The target, a DUF6299 family protein from an unclassified Streptomyces: MVGPLSASAGAQLSSNTVTIDQVGRIASDGAITLTGTYRCSSQPVGPVLIGSQAIQGSSRVHLEGVVATCDGQQRSWRATGRGTETLVPGAASSEATLLHLDFSHGLVPFPKVLTSGTGSLRLQRS

The starting design, a 65-residue minibinder: KKYLILDDDDGNTFALEFDDNIASSDDLTFYVYDDDGNPREITKEEAAKYSVHISDDYEYYFYSD

Modelled complex:
Amino acid sequence: MVGPLSASAGAQLSSNTVTIDQVGRIASDGAITLTGTYRCSSQPVGPVLIGSQAIQGSSRVHLEGVVATCDGQQRSWRATGRGTETLVPGAASSEATLLHLDFSHGLVPFPKVLTSGTGSLRLQRS
Amino acid sequence: KKYLILDDDDGNTFALEFDDNIASSDDLTFYVYDDDGNPREITKEEAAKYSVHISDDYEYYFYSD
Repeated sequence: MVGPLSASAGAQLSSNTVTIDQVGRIASDGAITLTGTYRCSSQPVGPVLIGSQAIQGSSRVHLEGVVATCDGQQRSWRATGRGTETLVPGAASSEATLLHLDFSHGLVPFPKVLTSGTGSLRLQRS
Repeated sequence: KKYLILDDDDGNTFALEFDDNIASSDDLTFYVYDDDGNPREITKEEAAKYSVHISDDYEYYFYSD
């Protein structure tokens, strides 16, 4: 069995990544749920958060942040949120960000963007 | 700009405002929200009193404009 892995040597396992699944859900009350995968390496003092949003035309819904586990392994994430703006089933887009809150500079967090991603999204009733 | 919102169960809501390429904590802008939901810009020293740790008791989210 032969694999053409020369272009991926080392970089994939050490890089921070985030993806957003192409299907998202709209609940009957308007809440949006997105899912995806991520990978991140161990970070200094402070948590890593995953923030995400769904965008449809001029409307957007920001989802609640979730805490990431950064151990170099690919993991899944799931976020839900509801905003004042209304999204409908159909085509949309998505964004997600891994954010490190670095507390090594004292008691005030210092935010560092590790990576971000965007994608096409299809919203479906759940 | 990006915003990180921290909202705990005790009724405290904080916000950090920052750019993607921020290099120093002096470039952060901090806000605290009063009981009416109005933001007030605060100093880094005052912010340390309000957002000193992240825990399971916080609800938080962030986004970009």

The site comprised a largely nonpolar strand surface around Leu49, Leu99 and Leu101, a stretch from His62 to Val67, and a hydrophobic run from Leu107 to Pro111. The starting design served as the baseline until a replacement improved on it. All structures came from modelling, and effects on binding were predicted by evaluating those modelled interfaces, with nothing measured.

## Trial 1: S64T

Binder Ser64, in the fifth strand, grazed target Gln53, Arg60 and Glu95. Threonine came out level in the prediction. It added a faint contact with target His62, but its extra methyl group apparently found little to pack against.

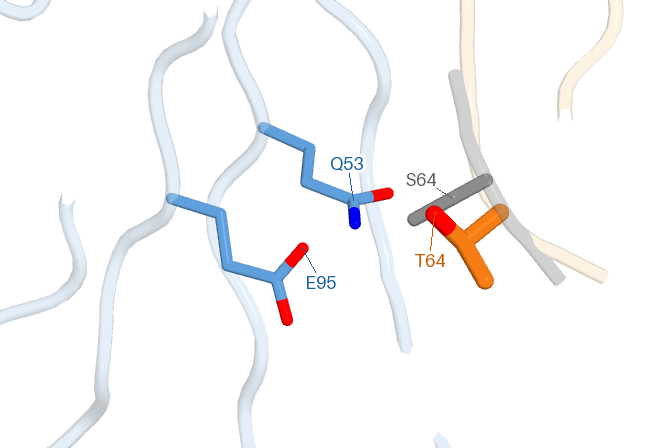
S64T, with the old side chain in gray, the new one in orange, and target Gln53 and Glu95 in blue. Throughout, dashed lines are the polar contacts of just the one model drawn; the text goes by what most predictions agree on, which may be fewer bonds.

## Trial 2: V52A

Val52, in the binder's helix, lightly touched target Phe103 and Leu107. Shortening it left the prediction about the same. Alanine had no lasting contact, and binder Ile54 left target Pro47, but binder Ser51 gained a possibly compensating hydrogen bond to the target's Leu107 backbone.

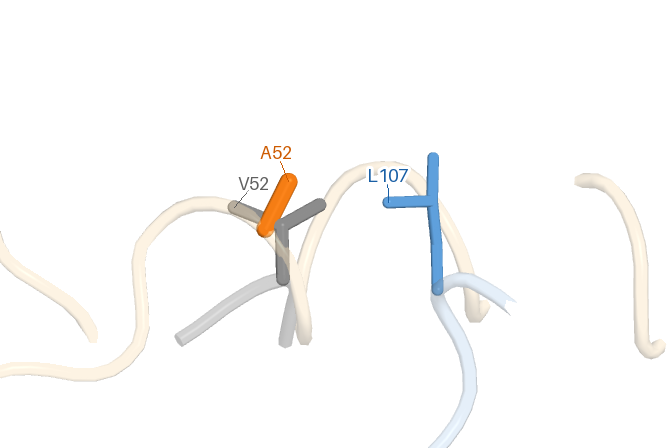
V52A beside target Leu107.

## Trial 3: K2N

Lys2, in the binder's first strand, rested against target Val113. Asparagine came out neither ahead nor behind. That contact disappeared, perhaps offset by new packing of binder Leu4 on target Leu99 and binder Leu16 on target Pro111.

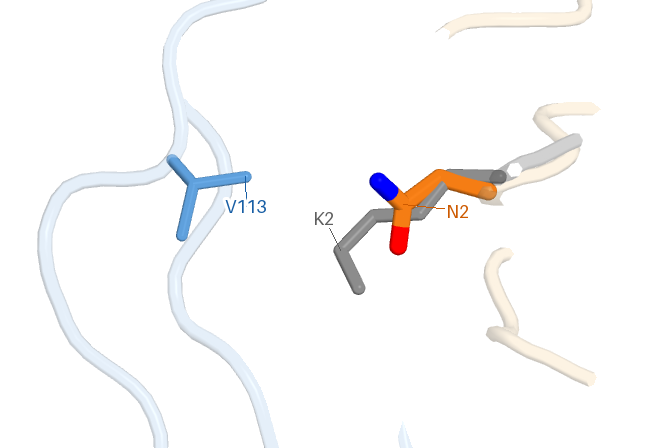
K2N near target Val113.

## Trial 4: F18M

Phe18, in the binder's second strand, lay against target Leu99 and Pro111. Methionine fell far behind in the prediction. The binder could no longer be placed reliably, suggesting that a flexible chain, although nonpolar, could not stand in for the broad, rigid ring.

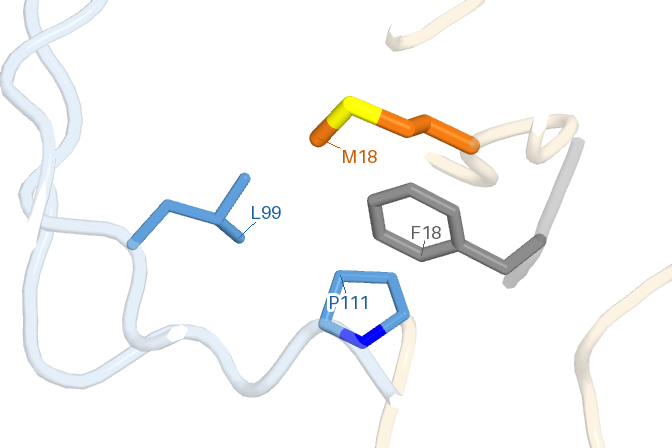
F18M with target Leu99 and Pro111.

## Trial 5: L16A

On the same strand, binder Leu16 contacted target Pro109. The prediction put alanine far behind the baseline. No dependable arrangement of the complex emerged; removing three carbons may have left a cavity at the interface or within the binder.

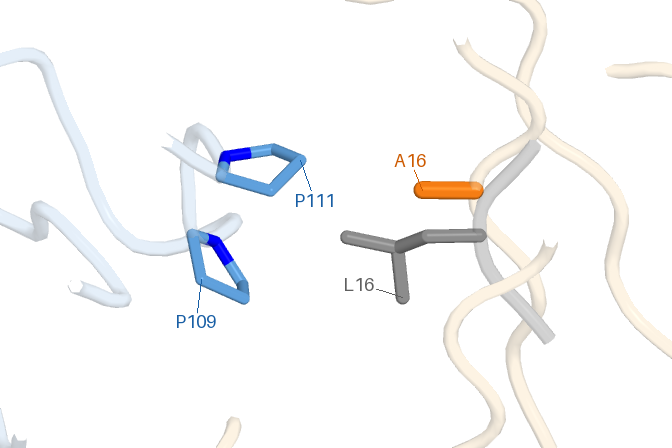
L16A with target Pro109 and Pro111.

## Trial 6: L28K

Leu28 reached from a binder loop to target Phe110 and Pro111. Lysine came out far behind. The binder's placement became uncertain, plausibly because a charged group is costly to bury against nonpolar rings.

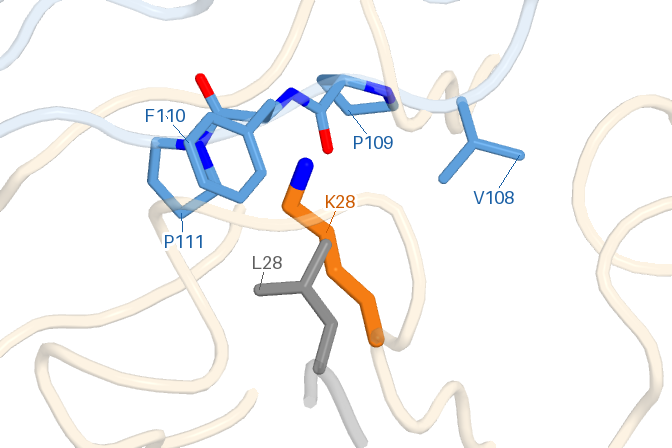
L28K laid onto the earlier design's pose, with target Val108, Pro109, Phe110 and Pro111.

## Trial 7: Y60F

Tyr60, in the binder's fifth strand, packed against target Leu49, Gly65 and Val67 and shared a backbone hydrogen bond with Gly65. Phenylalanine came out ahead in the prediction and entered the baseline. It kept these interactions and added target Val66, while binder Leu4 and Ile54 both reached target Leu49. Losing the hydroxyl probably let the ring settle better into nonpolar surroundings.

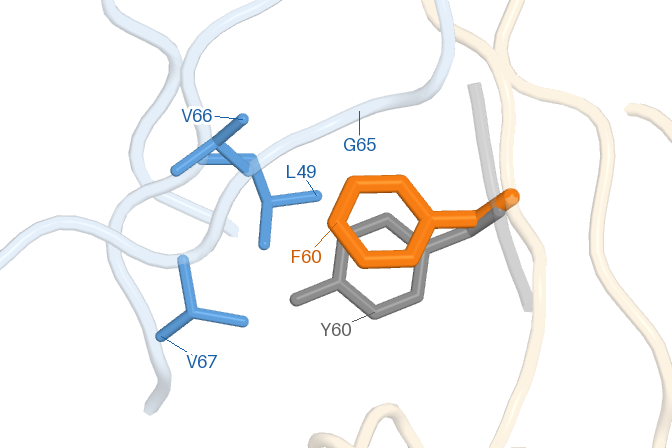
Y60F among target Leu49, Gly65, Val66 and Val67.

## Trial 8: L28F

In the new baseline, binder Leu28 touched target Pro111. Phenylalanine finished about even and was not kept. Its ring also reached target Val108 and Phe110, and the binder shifted. Binder Phe30 and Val52 gained target Pro109, and binder Tyr58 gained target Val67, but binder Lys2, Ile22 and Lys44 lost contacts. The extra bulk seemed to trade one fit for another.

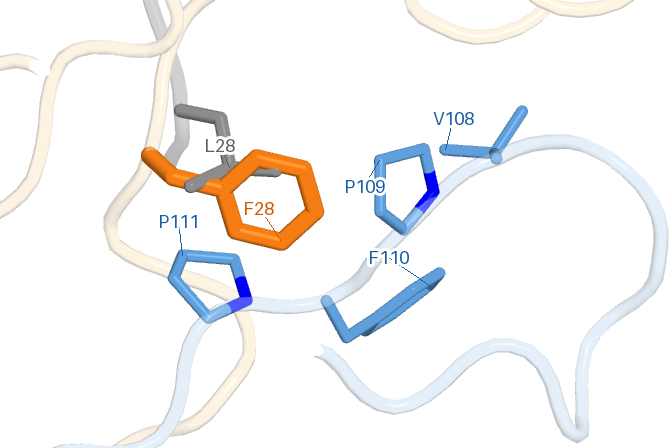
L28F with target Val108, Pro109, Phe110 and Pro111.

## Trial 9: E59Q

Glu59, in the binder's fifth strand, lay against target Glu64, bringing two negative charges together. Neutral glutamine made no real difference to the prediction. It only brushed Glu64, so any relief from repulsion may have been cancelled by lost packing.

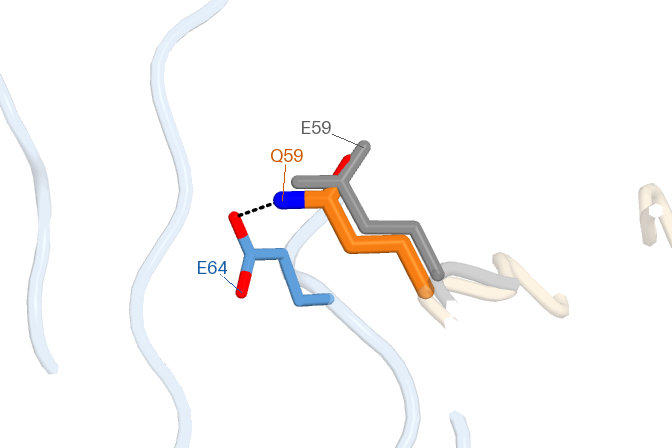
E59Q beside target Glu64.

## Trial 10: S25Y

Ser25, in a binder loop, made glancing contact with target Val108 and Phe110. With tyrosine the design moved ahead in the prediction, becoming the baseline with Y60F retained. Tyr25 packed against target Val108, Pro109 and Phe110 and hydrogen-bonded to the Val108 backbone. It probably bridged a gap that serine was too short to span.

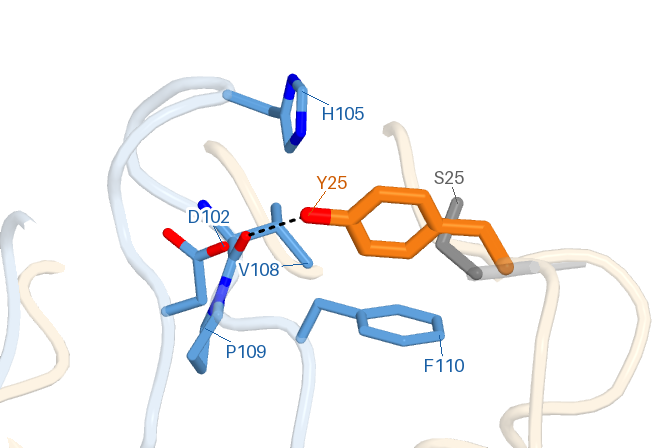
S25Y with target Asp102, His105, Val108, Pro109 and Phe110.

## Trial 11: L28A

Binder Leu28 still rested on target Pro111. The alanine variant trailed far behind. Ala28 made no stable contact, and binder Tyr25 lost its hydrogen bond and its packing on target Pro109, although binder Leu16 gained that proline. Taken with the lysine and phenylalanine results, this suggested that position 28 needed nonpolar bulk, partly to support its loop.

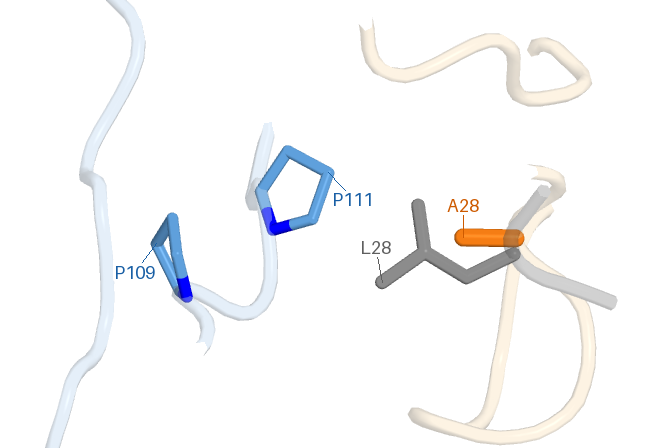
L28A near target Pro109 and Pro111.

## Trial 12: D20E

Asp20, in a binder loop, scarcely reached target Val113. The prediction placed glutamate level with the baseline, which stood. The longer chain packed against Val113, but that contact apparently mattered little, in keeping with K2N.

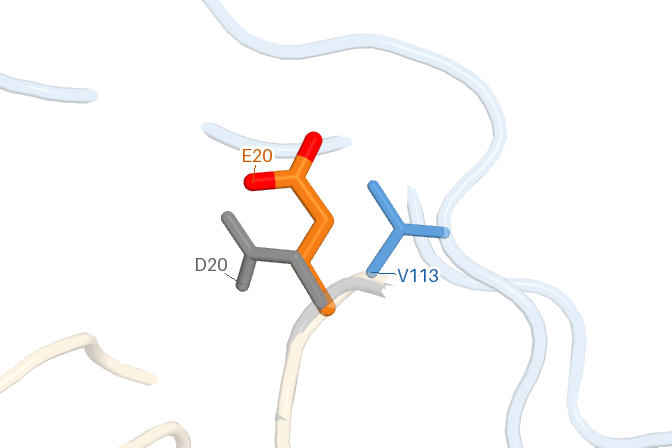
D20E beside target Val113.

## Trial 13: Y25N

Binder Tyr25 covered target Val108, Pro109 and Phe110 and bonded to the Val108 backbone. Asparagine came out behind in the prediction. Only a light touch on Phe110 remained. Like serine, asparagine can form hydrogen bonds, but it presumably lacked tyrosine's reach and packing surface.

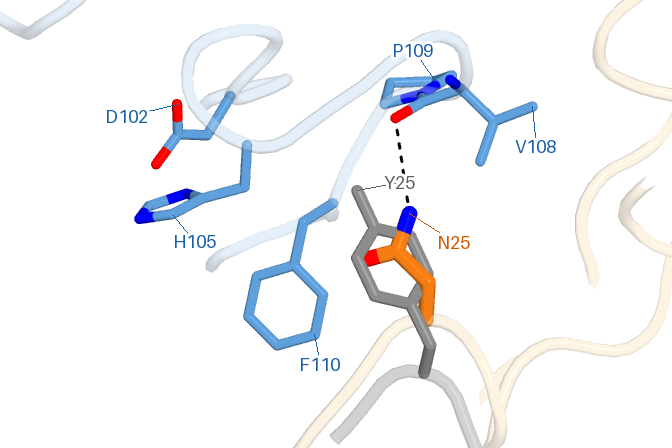
Y25N with target Asp102, His105, Val108, Pro109 and Phe110.

## Trial 14: F30N

Phe30, in the binder's third strand, sat against target Val108. This replacement left the design far behind. Modelling gave no trustworthy complex; a small polar amide was probably a poor substitute for a ring that covered valine and may also have braced the binder's fold.

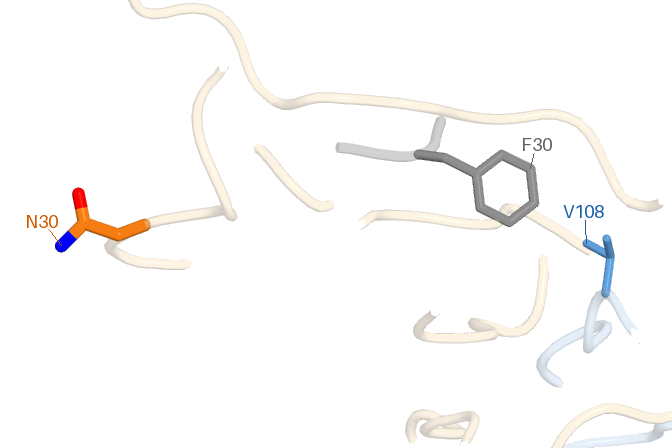
F30N laid onto the earlier design's pose, with target Val108.

## Trial 15: A47G

Ala47, in the binder's helix, only skimmed target Val108. Glycine came out behind. It made no steady contact, and the binder shifted: its Tyr3 and Ile5 met target His62 and its Leu4 met target Leu99, but its Tyr25 lost the hydrogen bond and target Pro109, and its Phe30 left target Val108. Glycine tends to destabilize helices, which could explain such widespread changes.

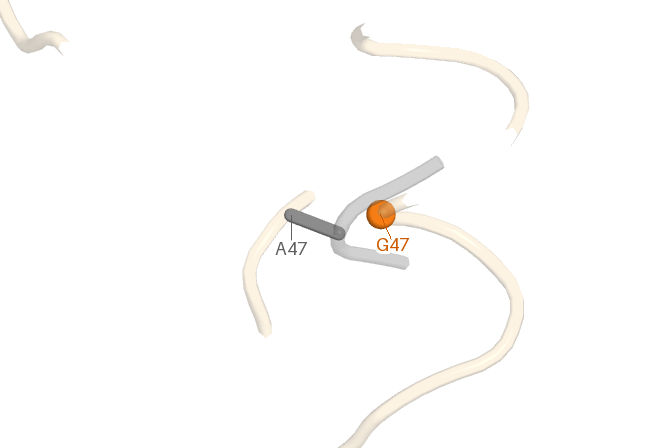
A47G, with the old binder laid onto the new pose and no target residue close enough to draw.

## Trial 16: I22G

Ile22, in a binder loop, leaned on target Phe110. In the prediction, glycine landed behind the baseline. The contact vanished, binder Tyr25 stopped packing on target Val108 and Pro109, and binder Ser64 lost a backbone hydrogen bond to target Gln53. Binder Leu4, Leu16 and Leu28 gained contacts, apparently too little to make up for what was probably a looser loop.

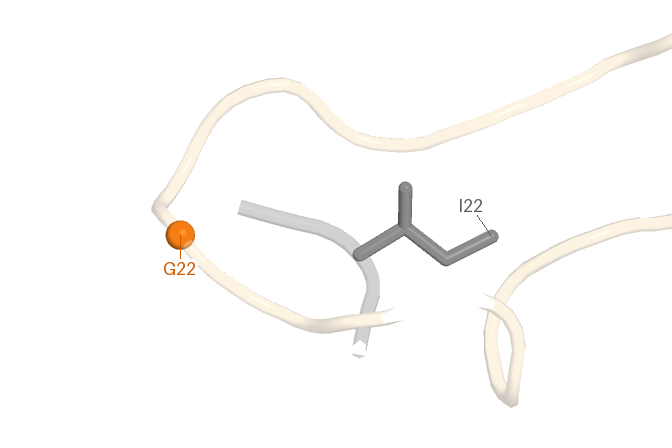
I22G, with the old binder laid onto the new pose and no target residue within drawing distance.

## Trial 17: S51L

Ser51, in the binder's helix, had no consistent contact with the target. Leucine came out ahead in the prediction and was kept. It packed against target Pro109, while binder Ile22, Ala48 and Ile54 gained target Pro111, Leu107 and Phe103, respectively. Binder Leu4 lost target Leu49, and binder Phe18 lost target Leu99. Leucine, which is nonpolar and favors helices, likely seated the helix better against the target's loop.

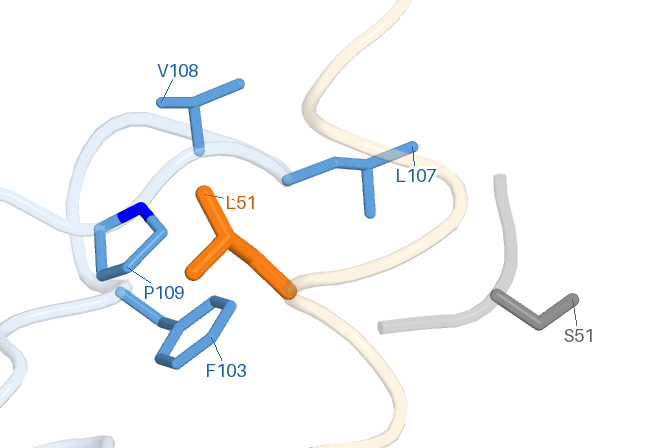
S51L, with the old binder laid onto the new pose, beside target Phe103, Leu107, Val108 and Pro109.

## The final design and its interface

The best design carried Y60F, S25Y and S51L, and came out far ahead of the start in the prediction, with a confidently modelled interface.

Its sequence: KKYLILDDDDGNTFALEFDDNIASYDDLTFYVYDDDGNPREITKEEAAKYLVHISDDYEFYFYSD

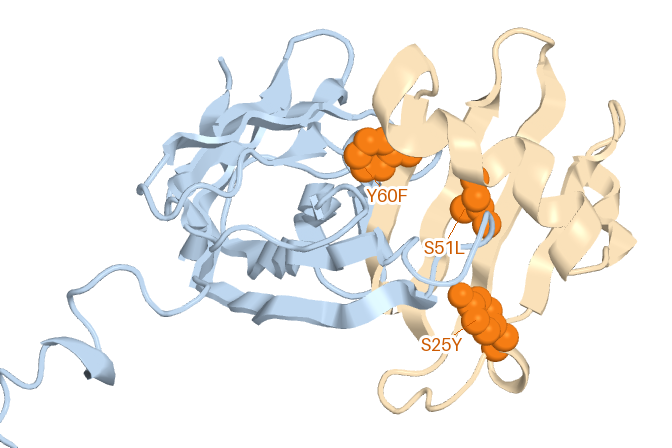
The final complex, with the target pale blue, the binder pale orange, and side chains that differ from the start as orange spheres.

The predictions favored nonpolar cover for the target's run from Leu107 to Pro111. On the binder, that meant tyrosine at 25 for packing and a hydrogen bond to the target backbone, leucine at 51, and leucine or phenylalanine at 28. They also favored keeping binder Leu16, Phe18, Ile22 and Phe30, some perhaps as much for the fold as for direct contact. Against target Leu49 and Gly65 to Val67, they preferred phenylalanine to tyrosine at binder position 60, with its backbone hydrogen bond intact.

The replacements tried at binder positions 2, 20, 52, 59 and 64 mattered little. The changes to avoid, according to the predictions, were shrinking the large side chains around the target's hydrophobic run, exchanging their rings for flexible or polar groups, placing a charge at binder position 28, and putting glycine at 22 or 47.